The binder covered a surface of strands and neighbouring loops, mixing polar and nonpolar side chains, on a SecDF P1 head subdomain domain-containing protein from Barnesiella. It was a 69-residue minibinder with one helix and four strands. Every structure and outcome described here was computed, not measured.

Target sequence: MMNRFICIPLCLFLLSVCNPKKNERPNGWYYITDRVEDSISLEPIVTINDFEEIKLDSAENLKGKFIYQITGHVAADCVEKWADATEHSIGKRIGFVFQDEVICTPCINCRIETGSFAISAQDTDIKSIYWQIVRKIHSR

Starting binder: MKTYKEKGEEQLKEAKKIAKELGIKPIKSEFGAEFYPLEYEKGNEYRYQNIAVLDNGVVALEFEIKKLE

Computed backbone of the complex, before any changes:
């Protein structure tokens, strides 16, 4: 007797239709708790939606290579959170994550009181990341 | 034992020394950040360090030492 209620396969298909973007965490700054392993915190400190303003800086080094850096600061309502997070990270690293990649992991030596940050990576196309952030901020 | 602030100040002092020796000018951001992106070879090592002054604090943005082949 095949009273298997054919709807069982439909329930399985409904589960497979739920496809959250699990591999894409919010772009932003994260705590790093262990440099040996994948130790990026589950929750961000701030996201790019918390950025008030960013700029792309560049300079030419002695070999004629351009070095790019993103500088900016967080929105006023995030400044104290940023200061607290950097204070708790003194002697440690924090990480900027973009499109599920760790872009840079600066060592923090001080509490940062004004919400300032910098993003720099030697082997990463920082210029491309800058324009992608600008685009994402404009589309929110 | 040195504090992290003292370690940062030593990092900055060394970065300034190396920048002067190499003839590298620091990068000054529109937001007042100052960067010392020092890239050089020493012996059989490639060295990169990028020291930033953010507000009145010193952070190490990047640090890498690799053996050359």
């Amino acid at each position: 007797m095949m009273n298997r209620f054919i709807c069982i396969p439909l329930c399985l298909f409904l589960l497979s239709v739920c496809n959250p973007k699990k591999n894409e965490r919010p772009n932003g700054w994260y705590y790093i708790t262990d440099r040996v392993e994948d130790s990026i915190s589950l929750e961000p400190i701030v996201t790019i939606n918390d950025f008030e303003e960013i700029k792309l800086d560049s300079a030419e080094n002695l070999k004629g290579k351009f070095i790019y850096q993103i500088t900016g600061h967080v929105a006023a309502d995030c400044v104290e959170k940023w200061a607290d997070a950097t204070e708790h990270s003194i002697g440690k690293r924090i990480g900027f994550v973009f499109q599920d990649e760790v872009i840079c992991t600066p060592c923090i030596n001080c509490r940062i009181e004004t919400g300032s940050f910098a993003i720099s990576a030697q082997d990463t196309d920082i210029k491309s990341i800058y324009w992608q952030i600008v685009r994402k901020i404009h589309s929110r | 034992m040195k504090t992290y602030k003292e370690k940062g100040e030593e990092q900055l002092k060394e970065a300034k020394k190396i920048a002067k020796e190499l003839g590298i000018k620091p990068i000054k951001s529109e937001f007042g950040a100052e960067f010392y992106p020092l890239e050089y070879e020493k012996g059989n090592e490639y060295r990169y360090q990028n020291i930033a002054v953010l507000d009145n604090g010193v952070v190490a943005l990047e640090f890498e030492i690799k053996k050359l082949e």

The binder's first two strands and their connecting loop lay across the target's strands around Lys55, Ile67 and Thr71. Its third and fourth strands reached target Cys107, Ala118 and Gln122, while its helix met target Ile90 and Asn109. This binder was the first working design, the best so far, on which each new design was built and against which it was ranked. All mutations were in the binder.

## Design 1: positions 24, 39 and 50

In p.Ile24Arg/p.Glu39Pro/p.Asn50Asp, the replaced loop residue Ile24 had rested on target Leu62. In the strands, Glu39 had hydrogen-bonded to target Asn61 and Gln122, and Asn50 to target Ser120. The design ranked far worse and could not be placed reliably on the target. Proline lacks a backbone NH and may have disrupted strand 2, though either new charge could also have contributed.

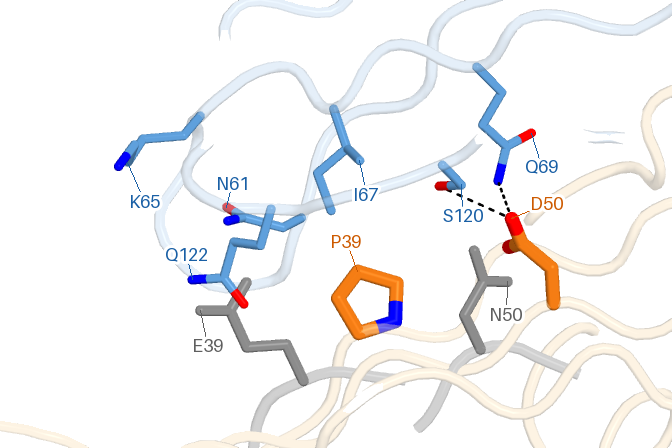
The sites of p.Glu39Pro/p.Asn50Asp near target Asn61, Ser120 and Gln122, with old side chains gray, new ones orange and target residues blue. In every panel, a dashed line is a polar contact in that particular model; the text counts only contacts that most of the models share.

## Design 2: positions 33 and 37

Both mutations in p.Ala33Ile/p.Pro37Ile fell on strand 2, where Ala33 had grazed target Thr71 and Pro37 had leaned on target Ile67. The pair ranked better and became the working design. Ile33 lay against target Ser116, whereas Ile37 made only light contacts. Binder Phe31 also gained a backbone hydrogen bond to target Ser116. Isoleucine, branched next to the backbone, favors strands and may have steadied this one.

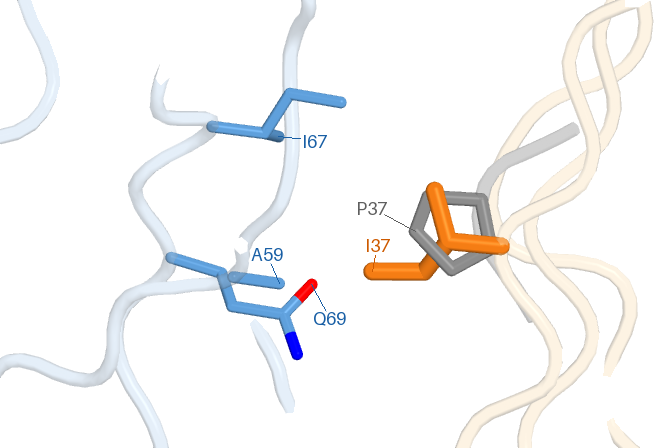
The mutation p.Pro37Ile beside target Ala59, Ile67 and Gln69.

## Design 3: positions 5, 48 and 61

Next came p.Lys5Leu/p.Tyr48Gln/p.Leu61Gln. Helical Lys5 had brushed target Asn109, Tyr48 on strand 3 had lain against target Gln122, and Leu61 on strand 4 had covered target Ala118 and Ser120. It ranked far worse, with no dependable model of the complex. Two polar glutamines probably replaced the aromatic and aliphatic packing poorly.

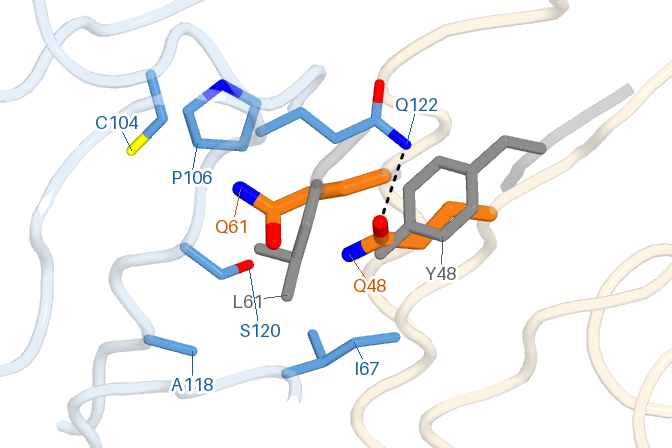
The mutations p.Tyr48Gln/p.Leu61Gln with target Ala118, Ser120 and Gln122.

## Design 4: positions 50, 60 and 61

Before p.Asn50Ser/p.Ala60Asp/p.Leu61Phe, Asn50 had hydrogen-bonded to target Gln69 and Ser120, Ala60 had paired backbones with target Cys107, and Leu61 had covered target Ala118 and Ser120. This combination ranked worse. Asp60 kept the backbone bond and Phe61 reached further, to target Cys104, Pro106 and Ile119, but Ser50 bonded only to Ser120. Binder Phe31 and Glu62 each lost a hydrogen bond too, so polar losses may have outweighed the added packing.

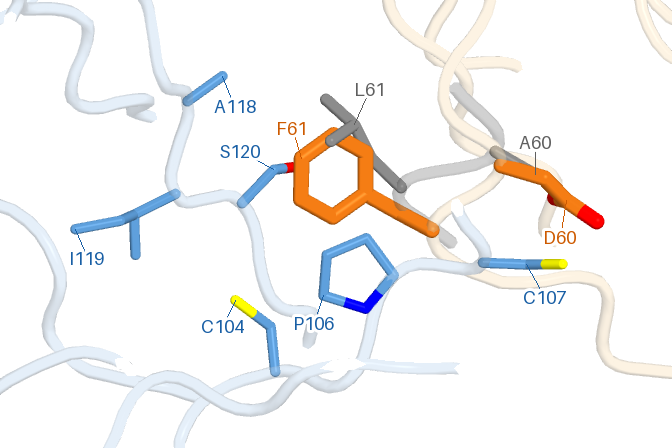
The mutations p.Ala60Asp/p.Leu61Phe among target Cys104, Pro106, Cys107 and Ala118.

## Design 5: positions 54 and 61

Two strand leucines changed in p.Leu54Arg/p.Leu61Met: Leu54 had touched target Ile112, and Leu61 target Ala118 and Ser120. The result ranked far worse. Arg54 stayed on Ile112, but Met61 instead met target Trp29, Pro106, Ile108, Ile112 and Phe117. Binder Ala60 switched its backbone partner from target Cys107 to Asn109, suggesting that strand 4 had slipped into a less favorable alignment.

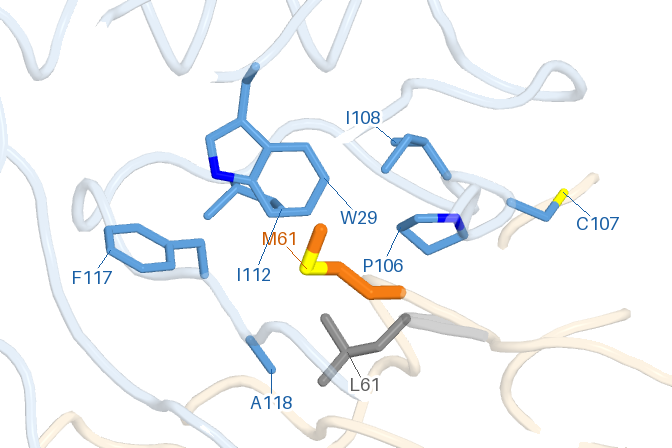
The mutation p.Leu61Met near target Trp29, Ile108 and Phe117, with the old binder laid onto the new pose.

## Design 6: positions 51 and 58

The pair p.Ile51Ala/p.Val58Pro replaced Ile51, which had no lasting target contact, and Val58, which had skimmed target Asn109 and Cys110. It ranked far worse, and its placement was uncertain. Alanine may have removed support within the binder, while proline may have distorted strand 4.

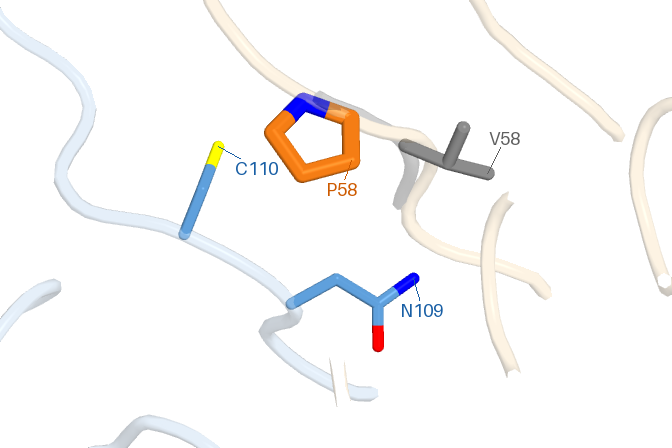
The mutation p.Val58Pro next to target Asn109 and Cys110.

## Design 7: positions 35 and 37

On strand 2, p.Phe35Val/p.Ile37Leu replaced a ring that had spanned target Gln69, Thr71 and Ala118, and an isoleucine that had brushed target Ala59, Ile67 and Gln69. Together they ranked worse. Leu37 settled on Ile67, but Val35 reached only Gln69, and binder Phe31 and Glu62 lost hydrogen bonds to target Ser116 and Ser120, respectively. Reduced cover over Ala118 was one possible cost.

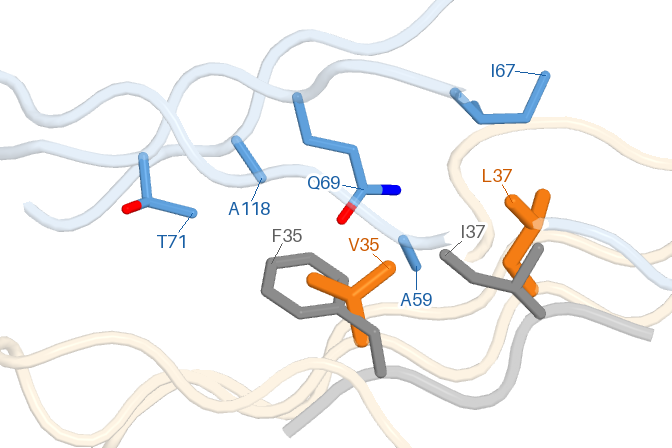
The mutations p.Phe35Val/p.Ile37Leu facing target Ile67, Gln69, Thr71 and Ala118.

## Design 8: positions 39 and 56

With p.Glu39Ala/p.Asn56Leu, two polar residues became nonpolar. Glu39 had hydrogen-bonded to target Asn61, and loop residue Asn56 to the backbone of target Arg111. The design ranked far worse and yielded no trustworthy complex. Neither new side chain could form such bonds, although effects on the binder's own fold were also plausible.

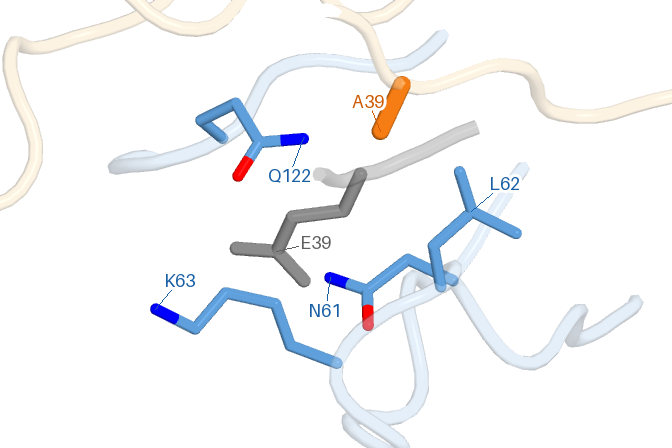
The mutation p.Glu39Ala near target Asn61, Leu62, Lys63 and Gln122.

## Design 9: positions 22, 46 and 62

In p.Leu22Ile/p.Tyr46Met/p.Glu62Asp, helical Leu22 had grazed target Leu62, and Tyr46 on strand 3 had hydrogen-bonded to target Gln122. Glu62 on strand 4 had lain along target Ser120 and Ala121, bonding to Ser120 and the Gln122 backbone. This set ranked far worse. Ile22 changed little, but Met46 merely brushed target Lys63 and Asp62 kept only faint contacts. Methionine's lack of a hydroxyl and aspartate's shorter reach likely loosened the hold around Gln122.

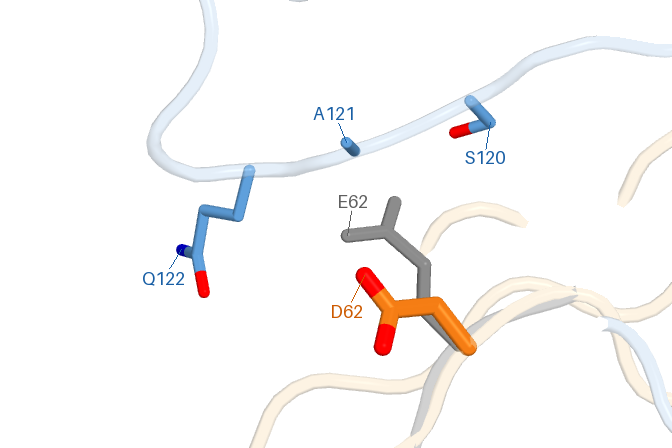
The mutation p.Glu62Asp alongside target Ser120, Ala121 and Gln122.

## Design 10: positions 31, 39 and 48

The set p.Phe31Met/p.Glu39Tyr/p.Tyr48Pro included loop residue Phe31, which had nestled among target Glu53, Lys55, Thr71, Gly72 and His73. Glu39 had bonded to target Asn61, and Tyr48 had rested on target Gln122. It ranked far worse, leaving no reliable contacts to inspect. Flexible methionine may have been a poor substitute for the flat ring, and proline may have broken strand 3.

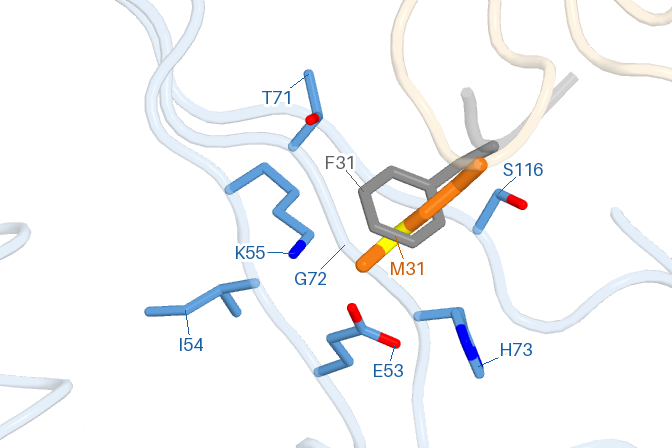
The mutation p.Phe31Met among target Glu53, Lys55, Thr71 and His73.

## Design 11: positions 11 and 48

Before p.Gln11Asn/p.Tyr48Arg, helical Gln11 had hydrogen-bonded to target Asn109 and Tyr48 had lain against target Gln122. The pair ranked far worse. The shorter Asn11 lost steady contact, while Arg48 touched target Ile67 and Gln122. The missing bond, the exchange of a ring for a charge, or both could have been responsible.

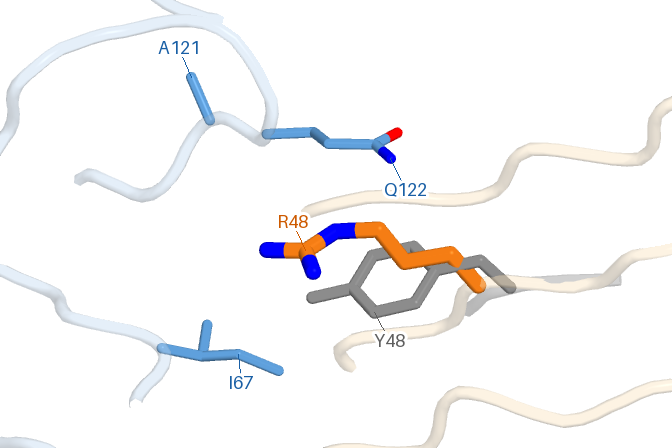
The mutation p.Tyr48Arg with target Ile67, Ala121 and Gln122.

## Design 12: positions 61 and 64

Strand 4 received p.Leu61Ile/p.Glu64Lys. Leu61 had covered target Ala118 and Ser120, and Glu64 had only just reached target Gln122. Ranking better, this became the working design. Ile61 made lighter contacts, but Lys64 hydrogen-bonded to Gln122 and formed a salt bridge with target Asp123. Binder Val58 gained a backbone bond to target Asn109, while binder Glu62 let go of Ser120. Replacing a negative charge with a positive one near Asp123 plausibly helped, though neither mutation was tested alone.

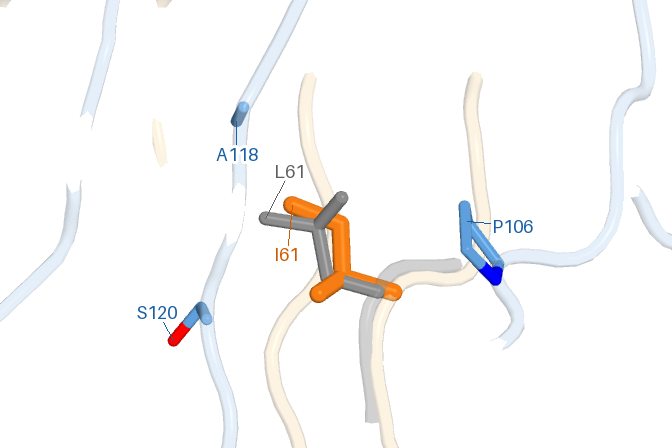
The mutation p.Leu61Ile beside target Pro106, Ala118 and Ser120.

## Design 13: positions 39 and 48

The mutations p.Glu39Tyr/p.Tyr48Met replaced Glu39, by then bonded to target Asn61 and Gln122, and Tyr48, still against Gln122. They ranked far worse, and no convincing bound arrangement emerged. Changing two partners of Gln122 together may have unsettled that end of the interface.

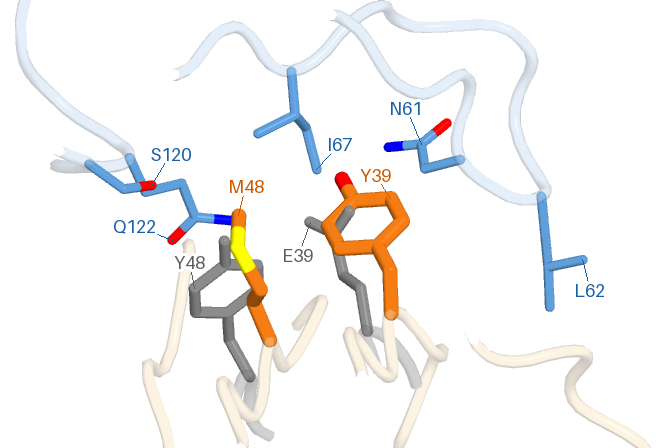
The mutations p.Glu39Tyr/p.Tyr48Met near target Asn61, Ile67 and Gln122, with the variant laid onto the earlier design's pose.

## Design 14: positions 35 and 51

In p.Phe35Leu/p.Ile51Leu, Phe35 had spanned target Gln69, Thr71 and Ala118, while Ile51 had no persistent target partner. The ranking was about the same, so the working design stayed. Leu35 retained Gln69 and Ala118, and Leu51 remained out of steady contact. A new salt bridge from binder Glu41 to target Lys63 may have offset the lost backbone bond between binder Val58 and target Asn109.

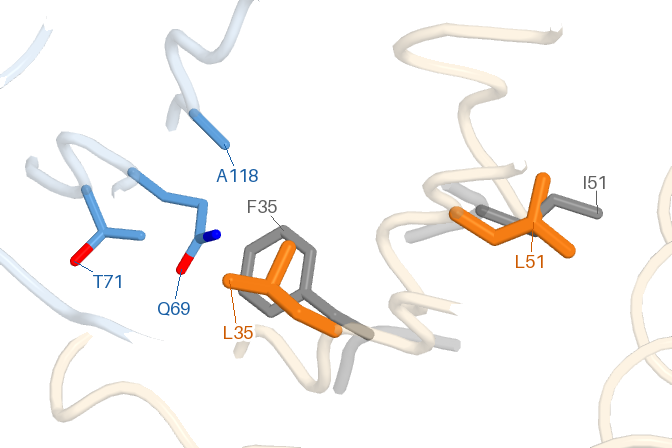
The mutations p.Phe35Leu/p.Ile51Leu with target Gln69, Thr71 and Ala118.

## Design 15: positions 11, 37 and 59

Next was p.Gln11Asn/p.Ile37Phe/p.Val59Leu. Gln11 had lightly touched target Asn109, Ile37 had skimmed target Ala59, Ile67 and Gln69, and Val59 on strand 4 had pressed against target Ile108. The design ranked far worse and could not be positioned with confidence. Larger side chains in place of two beta-branched strand residues might have crowded the interface.

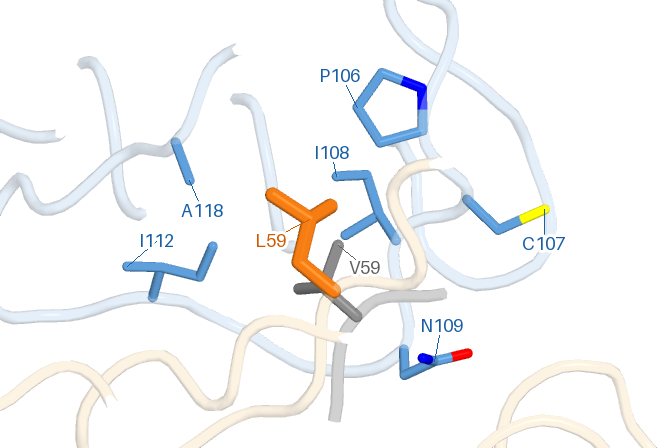
The mutation p.Val59Leu near target Cys107, Ile108, Asn109 and Ile112.

## Design 16: positions 19, 35 and 52

The combination p.Ala19Ser/p.Phe35Ser/p.Ala52Ile changed the ring over target Gln69, Thr71 and Ala118, along with alanines in the helix and strand 3 that had no steady target contact. It ranked better and was carried forward. Ser35 hydrogen-bonded to Gln69, Ile52 covered Ala118, and Ser19 gained no partner. Ser35 and Ile52 may have divided the ring's job, each matching its neighbour's polarity. The gain came even though binder Glu39 lost its bonds to target Asn61 and Gln122, and binder Asn50 its bond to target Ser120.

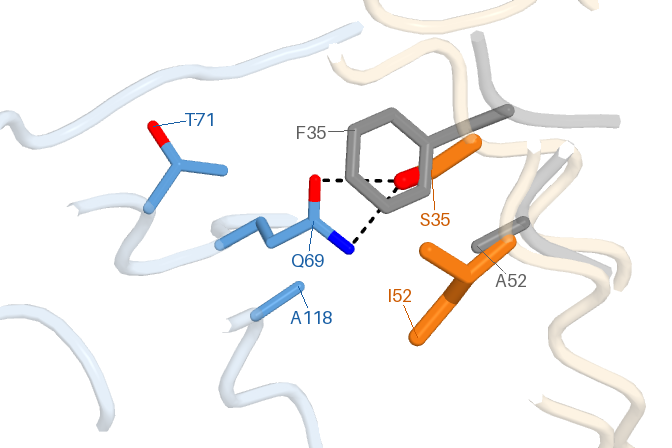
The mutations p.Phe35Ser/p.Ala52Ile facing target Gln69, Thr71 and Ala118.

## Design 17: positions 7, 57 and 69

None of the residues replaced by p.Lys7Ile/p.Gly57Lys/p.Glu69Asn, in the helix, strand 4 and the tail, had steadily touched the target. The design ranked better and became the working design. The new residues made no steady contact either, so their contacts did not explain the result. Elsewhere, binder Ile33 gained packing on target Phe117 and Ala118, while binder Val59 lost a backbone bond to target Cys110, suggesting an indirect adjustment of the fit.

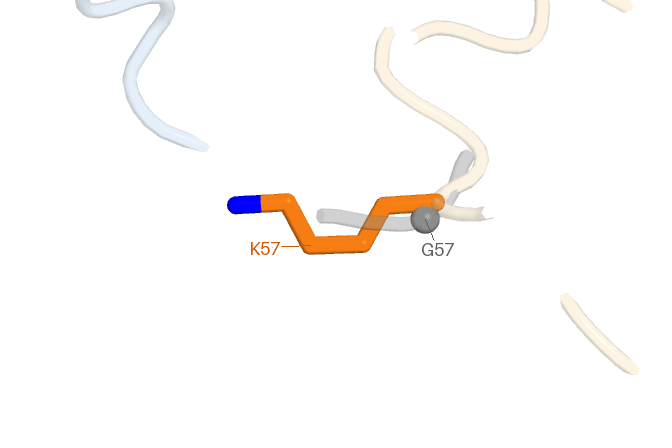
The mutation p.Gly57Lys, with no target residue close enough to be drawn.

## What the predictions favored

Design 17 was the best overall, combining the mutations of designs 2, 12, 16 and 17. It ranked far better than the start, and its interface was predicted with confidence.

Final binder: MKTYKEIGEEQLKEAKKISKELGIKPIKSEFGIESYILEYEKGNEYRYQNIIVLDNKVVAIEFKIKKLN

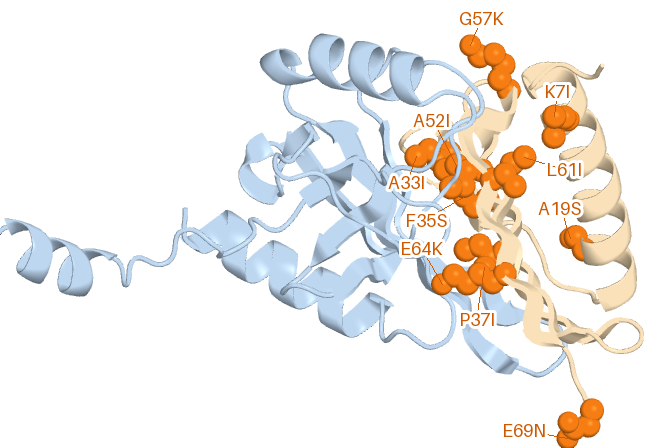
The whole final complex, with the target pale blue, the binder pale orange and side chains that differ from the start as orange spheres.

Across the target's strands, the predictions favored beta-branched nonpolar side chains: binder Ile33 and Ile52 around target Ala118, and binder Ile27 and Ile37 around target Ile67. Binder position 35 could be small and polar, bonding to target Gln69, when Ile52 accompanied it. Aromatic residues persisted throughout the working designs, with binder Tyr4 on target Ile90, Phe31 by target Lys55 and His73, and Tyr48 on target Gln122.

Along strand 4, the favored arrangement paired the backbones of binder Val59 and Ile61 with target Asn109 and Cys107, respectively. It kept the long Glu62, which ended up bonded to target Thr105, and carried lysine at binder position 64.

The predictions disfavored designs that put proline into strands, placed glutamine, phenylalanine or methionine at binder position 61, or shortened binder Gln11 or Glu62. Every design replacing binder Tyr48 or Glu39 also ranked far worse, although Glu39's hydrogen bonds to the target appeared dispensable. Because mutations always came in groups, these were inferences rather than isolated effects. Together they pointed to intact strands, retained aromatics at binder positions 31 and 48, and nonpolar cover over target Ala118.